Target, a cystatin domain-containing protein: MKFQTLILLTLLLIASVSARKLSSPQAGGYSPIEDINDSHVIEIANFAVTQYDKQSGAKLKLNKVIKGESQVVAGTNYHLTLSAGEGSVSKIYEAVVYEKLWLHFRNLTSFEPAQA

Starting nanobody binder, numbered sequentially along the chain: EVQLVESGGGVVQPGRSLRLSCAASGFTISSYFMHWVRQAPGKGLEWIGNIINGGDTYYNPSLKSLVTISRDDSTNTLYLQMNSLRAEDTAIYYCAREDANPWAQGFDYWGKGTLVTVSS

Folding the sequences together gives this model.
């Protein structure tokens, strides 16, 4: 946080009767996705696999999402552990997707095989 | 001096409705993308939705039938209407201003939060 932003937050706390907490929510914290089968989570997972295929020439298909975490920023970062494969062969991958719904924007930030 | 002050929280029975307010000062609310975010006890942040500078609203797909965001430009105030409240809606509710950088992933100002407790 820039020095000037810190000063403004402090002055706002002093100059108003509102109880502004210095430990207010901030970007950087991931929390578990409670419903891994939520239709939007599945949509993000499919986006990740499709984008990876375009970038790498792979022909993966999503099998399932195993677990995931999300992080509220201005937008949402999704960190998904998912199963995907080609034919009868499947592997576990870790994918990170950034989404900003109001800009109709998604970006695959990383897609890597999970450590065995 | 940018300031965001939430109000309207309190104890409310399940099935009831509640409207939260966020009074903004130091900037024109209609010139920014404004958001509601909540944090339930022991949980991480959950994005509720926003209203962008043209007045369009976008909602967390898991919540969109339960909430409505609006703003009153004449009073520089953001609102969150919540209907059919349930125990899982118990949380601290924050309003937040999106950083003016169009590709920023951050909020530059947050309110203090207002506590909503849904209890029988």
């Amino acid at each position: 946080m820039k020095f000037q932003t810190l000063i403004l937050l402090t002055l706002l706390l002093i100059a108003s009767v509102s109880a502004r907490k210095l430990s207010s929510p901030q970007a950087g914290g991931y929390s578990p996705i409670e419903d891994i089968n939520d239709s939007h989570v599945i949509e993000i997972a499919n986006f990740a696999v499709t984008q990876y295929d375009k970038q790498s020439g792979a022909k993966l298909k999503l099998n399932k999402v195993i677990k995931g975490e999300s992080q509220v920023v201005a937008g949402t970062n999704y960190h998904l552990t998912l199963s995907a494969g080609e034919g009868s062969v499947s592997k576990i991958y870790e994918a990170v997707v950034y989404e900003k719904l109001w800009l109709h924007f998604r970006n695959l930030t990383s897609f890597e095989p999970a450590q065995a | 001096e940018v300031q965001l002050v939430e109000s309207g929280g309190g104890v409310v029975q399940p099935g009831r409705s509640l409207r939260l307010s966020c009074a903004a000062s130091g900037f024109t609310i209609s010139s920014y993308f404004m958001h509601w975010v909540r944090q339930a006890p022991g949980k991480g942040l959950e994005w509720i939705g926003n209203i962008i500078n043209g007045g369009d609203t976008y909602y967390n797909p898991s919540l969109k039938s339960l909430v409505t965001i609006s703003r009153d430009d004449s009073t520089n105030t953001l609102y969150l209407q919540m209907n059919s409240l349930r125990a899982e809606d118990t949380a601290i509710y924050y309003c937040a201003r999106e950083d003016a950088n169009p590709w920023a992933q951050g909020f530059d100002y947050w309110g203090k939060g207002t506590l909503v407790t849904v209890s029988s």

All structures and binding outcomes here were computed, not measured.

## Candidate 1

The starting design served as the first template, the best binder so far. The swap p.Gln105Phe replaced a CDR3 glutamine that touched target Val73 and Tyr98 and shared a backbone hydrogen bond with target Ala74. With this swap, the binder was predicted to bind less avidly. The pose shifted: binder Phe105 met target Leu11 and Tyr98, and binder Phe107 gained target Val72. Losing the Ala74 bond may have contributed.

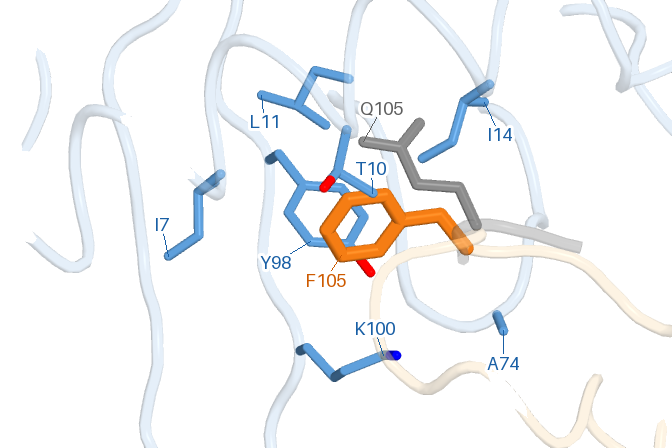
Binder p.Gln105Phe, old side chain in gray overlaid on the new pose, new side chain in orange, and target residues including Leu11, Ala74 and Tyr98 in blue. These views use one predicted model apiece and draw its polar contacts as dashes; the discussion ignores those that don't recur across predictions.

## Candidate 2

In CDR2, p.Ile52Phe/p.Tyr58Gln changed two residues that lay against target Trp102. Model output showed severely impaired binding. No reliable pose emerged, and neither swap could be blamed alone.

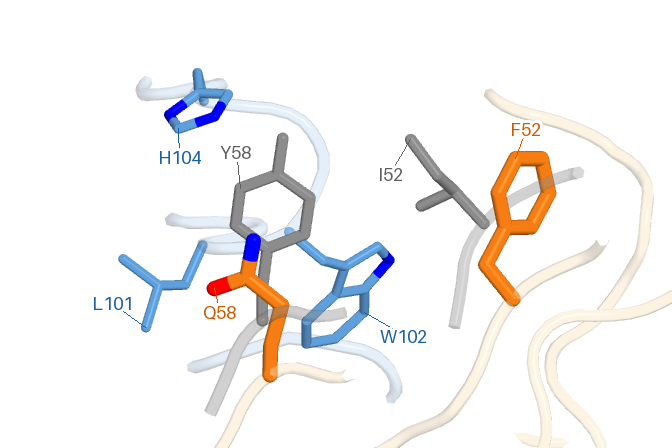
Binder p.Ile52Phe/p.Tyr58Gln with target Leu101, Trp102 and His104.

## Candidate 3

The swap p.Tyr58Phe removed the hydroxyl from a binder ring resting on target Trp102. Taken alone, the variant was expected to bind about as tightly as the template, which was retained. The pose moved but the ring still met Trp102, suggesting that the hydroxyl was dispensable.

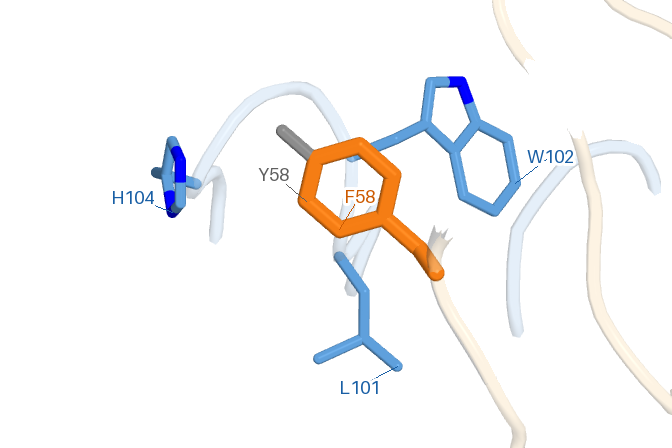
Binder p.Tyr58Phe, the old binder overlaid on the new pose, with target Leu101, Trp102 and His104.

## Candidate 4

The swap p.Asn50Gln lengthened a CDR2 side chain that contacted target Trp102. Binding was modelled, and the result was a large loss relative to the template. The binder could not be placed with confidence. Since the amide was preserved, the extra methylene probably fitted poorly beside the indole ring.

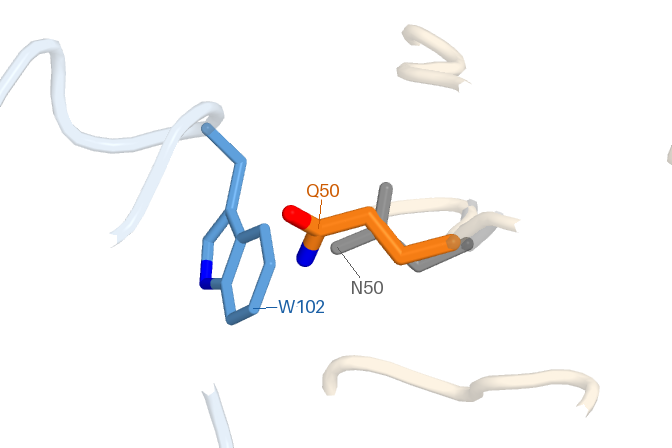
Binder p.Asn50Gln, overlaid on the earlier pose, with target Trp102.

## Candidate 5

With p.Tyr58Ala, the CDR2 ring against target Trp102 was cut back to a methyl group. For the modelled complex, this was an affinity-reducing change. The pose was uncertain, but the earlier tolerance of phenylalanine suggested that the ring supplied useful packing.

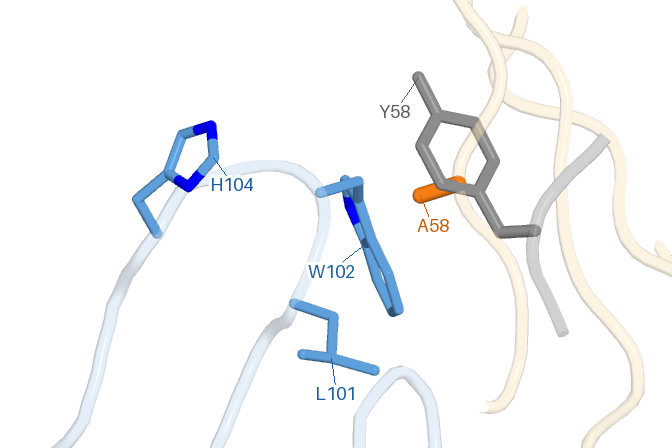
Binder p.Tyr58Ala with target Leu101, Trp102 and His104.

## Candidate 6

The swap p.Gly106Asp replaced a CDR3 glycine that only grazed target Ala74. With it, the binder was predicted to bind more avidly, and it became the template. The pose shifted, yet aspartate also just grazed Ala74, so its own contacts did not explain the gain. Replacing a flexible glycine may have steadied the loop.

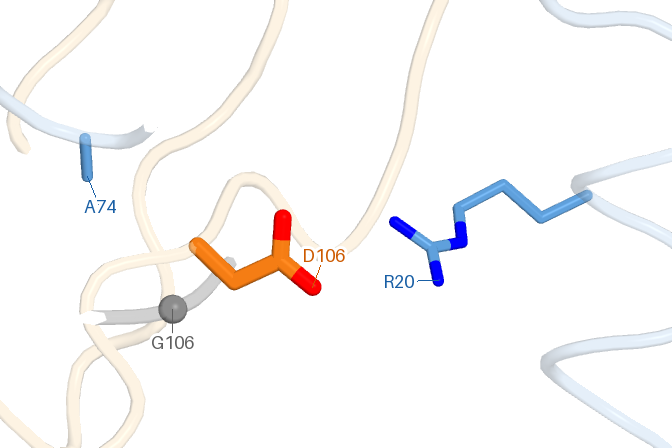
Binder p.Gly106Asp with target Arg20 and Ala74.

## Candidate 7

In CDR1, p.Phe33Gly removed a ring that leaned on target Trp102. The model indicated impaired binding. Glycine held no lasting target contact, and binder Glu98 lost its packing against target Ala74, although the backbone of binder Pro102 gained a hydrogen bond to target Lys100. Removing the whole side chain may have loosened the site around Trp102.

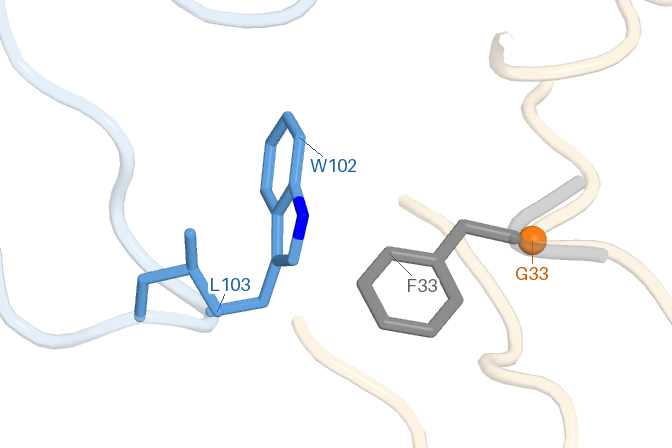
Binder p.Phe33Gly with target Trp102 and Leu103.

## Candidate 8

The swap p.Phe107Gln altered a CDR3 residue that covered target Val73 and Ala74 while its backbone hydrogen-bonded to target Arg20. On its own, this change was expected to make binding far weaker than the template's. No dependable pose was found. A polar amide was probably a poor substitute for a ring on that nonpolar patch.

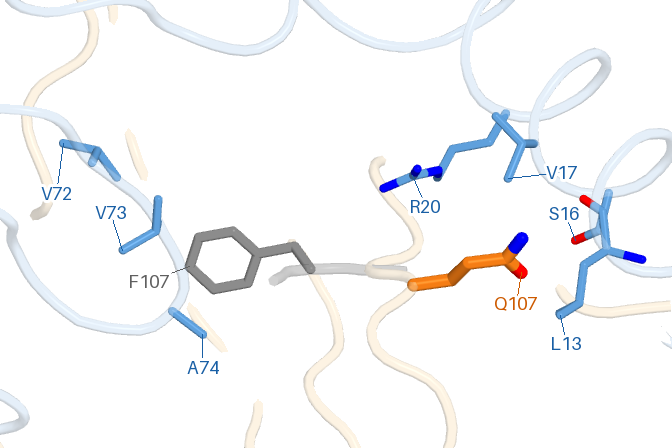
Binder p.Phe107Gln, overlaid on the earlier pose, with target residues including Arg20, Val72, Val73 and Ala74.

## Candidate 9

The swap p.Glu98Trp replaced a CDR3 glutamate that touched target Ala74 and Trp102, hydrogen-bonded to the latter and formed a salt bridge with target Lys100. Computed binding showed a large loss against the template. The complex had no trustworthy pose. Tryptophan could not preserve the charge pairing, and its bulk likely crowded the site.

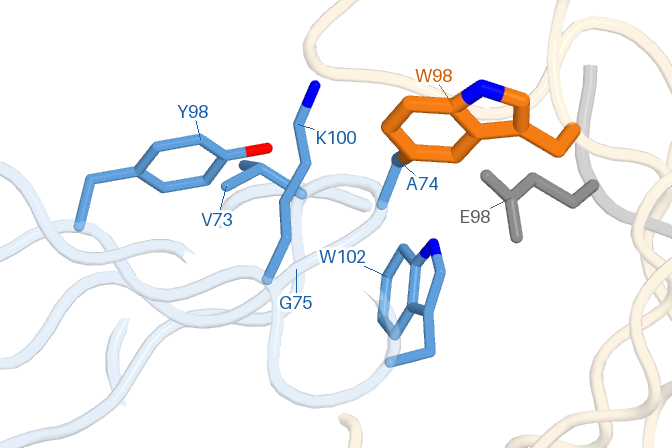
Binder p.Glu98Trp with target residues including Ala74, Lys100 and Trp102.

## Candidate 10

In CDR3, p.Asp108Trp changed a residue whose backbone hydrogen-bonded to target Arg20. In the predicted complex, this was a strongly affinity-reducing change. No pose was convincing. A backbone bond alone did not explain the sensitivity; the added bulk or lost charge may have disturbed the loop.

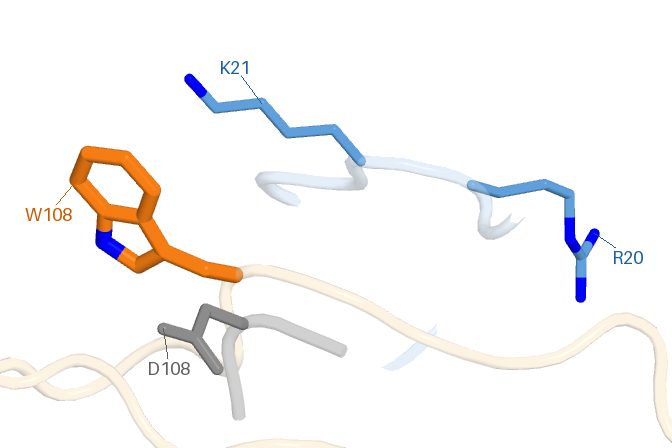
Binder p.Asp108Trp with target Arg20 and Lys21.

## Candidate 11

The pair p.His35Trp/p.Gln105Arg changed a CDR1 histidine against target Trp102 and the CDR3 glutamine that touched target Tyr98 and bonded to the Ala74 backbone. With both swaps, the binder was predicted to bind far less avidly. Its placement was unresolved. Crowding of Trp102 by the larger ring was plausible, though this candidate did not separate the swaps.

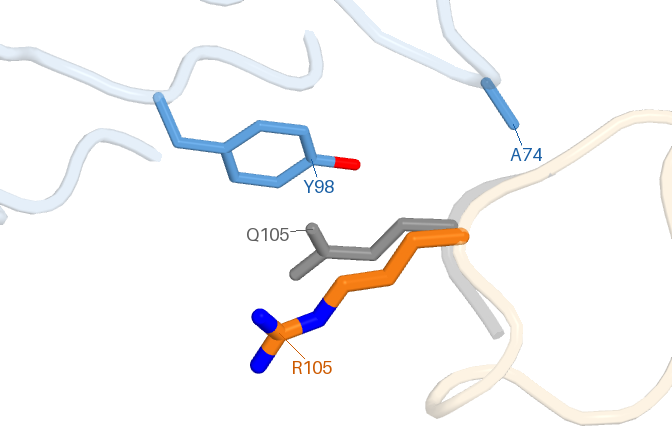
Binder p.Gln105Arg, overlaid on the earlier pose, with target Ala74 and Tyr98.

## Candidate 12

In p.Asn53Asp/p.Gln105Arg, the CDR2 asparagine had no stable target contact, while the glutamine met target Ala74 and Tyr98 as before. Model output showed improved binding, and both swaps entered the template. Binder Asp53 made no lasting contact and Arg105 kept the glutamine's partners, so the contacts neither explained the gain nor assigned it to one swap. The result did point to p.His35Trp as the likelier problem in candidate 11.

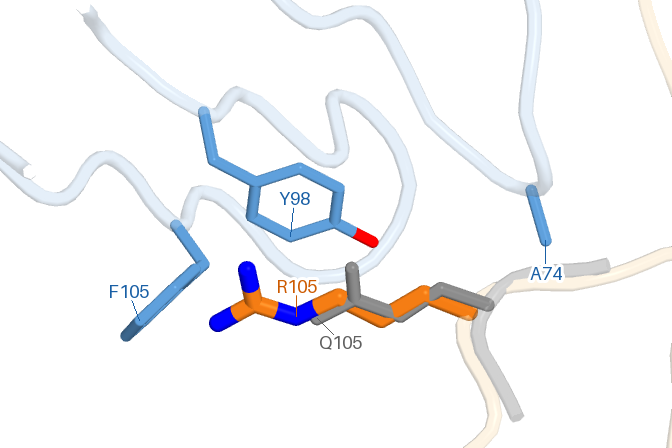
Binder p.Gln105Arg with target Ala74, Tyr98 and Phe105.

## Candidate 13

The swap p.Ile52Asn put a polar amide where a CDR2 isoleucine had touched target Trp102. Taken alone, the variant was expected to bind less tightly than the template. Asparagine lost that contact; binder Trp47 also lost target Val72 and binder Pro61 lost target His40, while binder Glu1 gained a salt bridge to target Arg20. Nonpolar packing at position 52 seemed to help seat the wider interface.

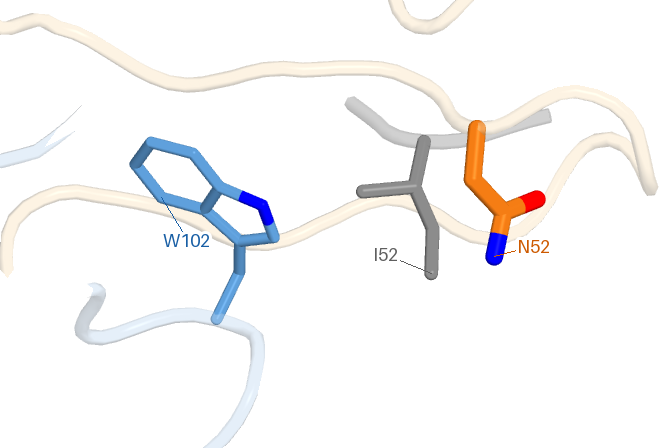
Binder p.Ile52Asn with target Trp102.

## Candidate 14

The pair p.Asn50Tyr/p.Arg105Phe put rings in place of the binder asparagine beside target Trp102 and the arginine at target Ala74 and Tyr98. When binding was modelled, the result was a large loss relative to the template. No credible pose remained. Crowding at position 50 would fit the glutamine result, but either swap could have contributed.

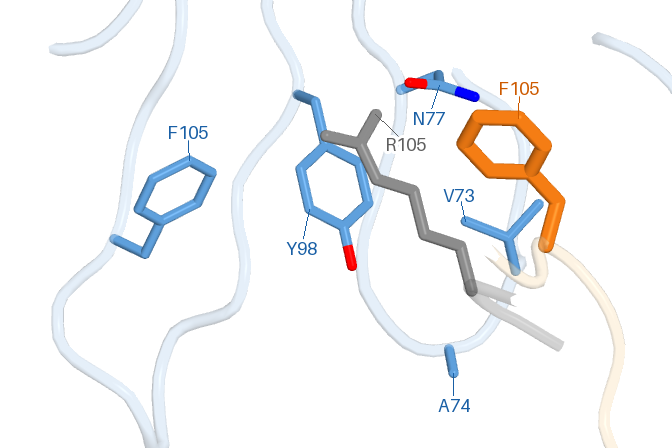
Binder p.Arg105Phe, overlaid on the earlier pose, with target residues including Val73, Ala74 and Tyr98.

## Candidate 15

In CDR2, p.Tyr59Gly removed a side chain from a position that only brushed target Leu101. For the modelled complex, this was an affinity-enhancing change, and it joined the template. Glycine likewise brushed Leu101, leaving the gain unexplained by contacts. Extra backbone freedom may have let neighboring residues settle.

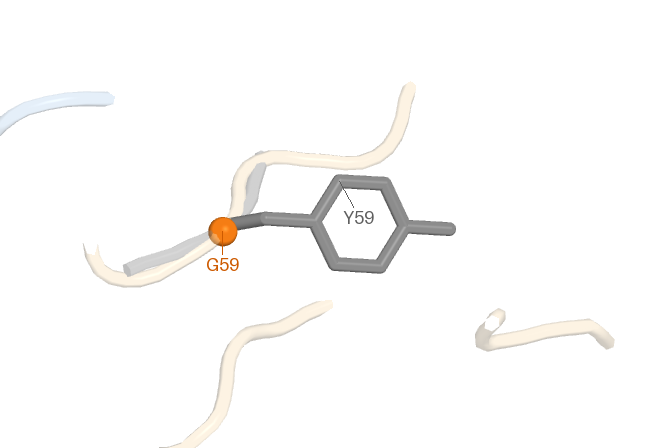
Binder p.Tyr59Gly, with no target residue near enough to be drawn.

## Candidate 16

Here p.Arg105Phe was the only swap, at the binder residue that lay on target Tyr98 and bonded backbone to backbone with target Ala74. With it, the binder was predicted to bind less avidly. Both contacts survived, so they did not account for the loss. Together with candidate 1, this suggested that a flexible polar side chain suited the position better than a phenyl ring.

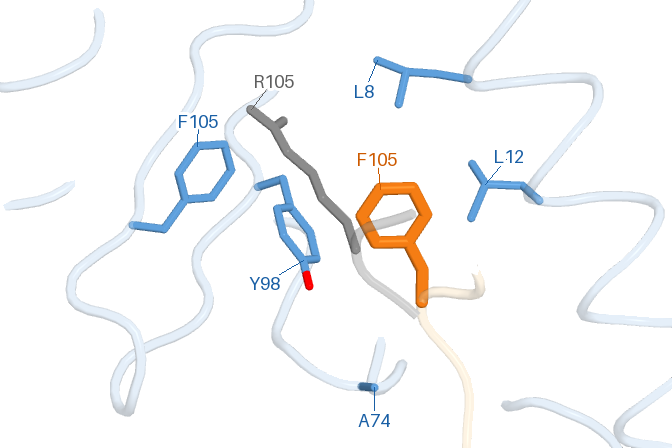
Binder p.Arg105Phe with target residues including Ala74, Tyr98 and the target's own Phe105.

## Candidate 17

The swap p.Asp106Ile put a branched hydrocarbon in place of the CDR3 aspartate that skimmed target Ala74. The model reported essentially unaltered binding, and the template kept aspartate. Isoleucine made the same marginal contact. The earlier gain here therefore seemed to owe more to replacing glycine than to adding a charge.

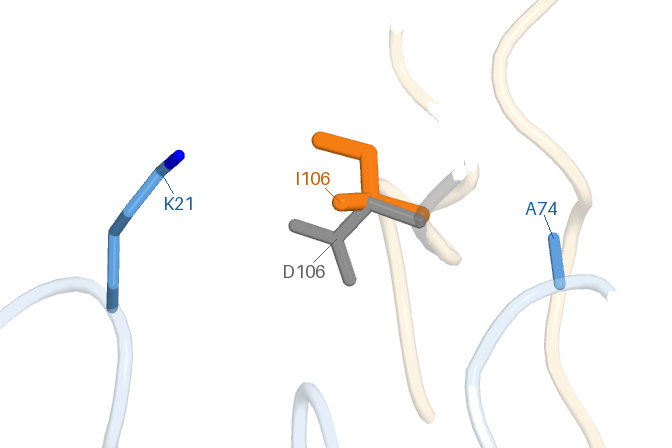
Binder p.Asp106Ile with target Lys21 and Ala74.

## Candidate 18

The swap p.Phe33Asn exchanged the CDR1 ring on target Trp102 for a small amide. By itself, the variant was expected to bind about as tightly as the template, which kept phenylalanine. Asparagine scarcely reached Trp102. The earlier loss with glycine may thus have reflected backbone flexibility or the lack of any side chain, more than the missing ring.

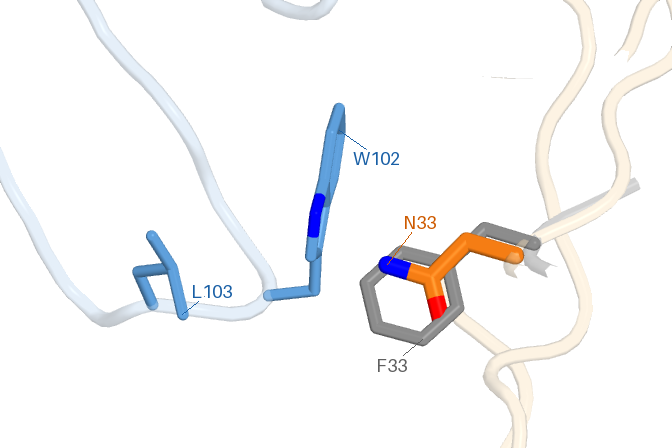
Binder p.Phe33Asn with target Trp102 and Leu103.

## Best design

The best design was candidate 15, carrying p.Asn53Asp/p.Tyr59Gly/p.Gln105Arg/p.Gly106Asp. It was predicted to bind far better than the starting nanobody, with a confidently modelled interface.

Final sequence: EVQLVESGGGVVQPGRSLRLSCAASGFTISSYFMHWVRQAPGKGLEWIGNIIDGGDTYGNPSLKSLVTISRDDSTNTLYLQMNSLRAEDTAIYYCAREDANPWARDFDYWGKGTLVTVSS

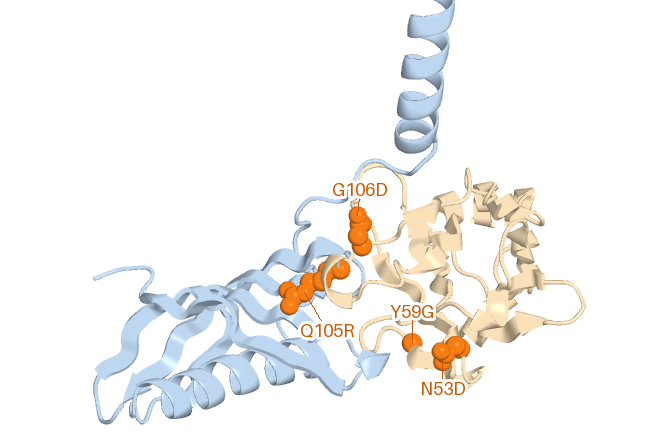
The whole final complex, with the target in pale blue, the binder in pale orange and the side chains that differ from the start as orange spheres.

## What the predictions favored

The predictions favored a binder that closely surrounded target Trp102, using Phe33, His35, Trp47, Asn50, Ile52, Tyr58 and Glu98. The preferred side chains were a short amide at 50, a nonpolar group at 52, an aromatic ring at 58 and probably the existing histidine at 35. Glutamate at 98 also paired with target Lys100. Position 33 accepted asparagine as well as phenylalanine.

Around target Val73, Ala74 and Tyr98, the models favored phenylalanine at binder position 107 and arginine or glutamine at 105, whose backbone bonded to Ala74. The binder's framework extended the interface: Val37, Leu45 and Trp47 met target Val72, Tyr94 and Trp110 met target Pro25, and Lys43 and Ser62 made polar links to target Glu34 and Asp38, respectively. These framework positions were never varied.

Predicted gains came from swaps that preserved the central contacts: replacing glycine at binder position 106, introducing it at 59, and adding Asp53 and Arg105 together. The predictions argued against enlarging binder position 50, and against tryptophan at 98, 108 and probably 35. They also disfavored glycine at 33, asparagine at 52, alanine at 58, phenylalanine at 105 and glutamine at 107.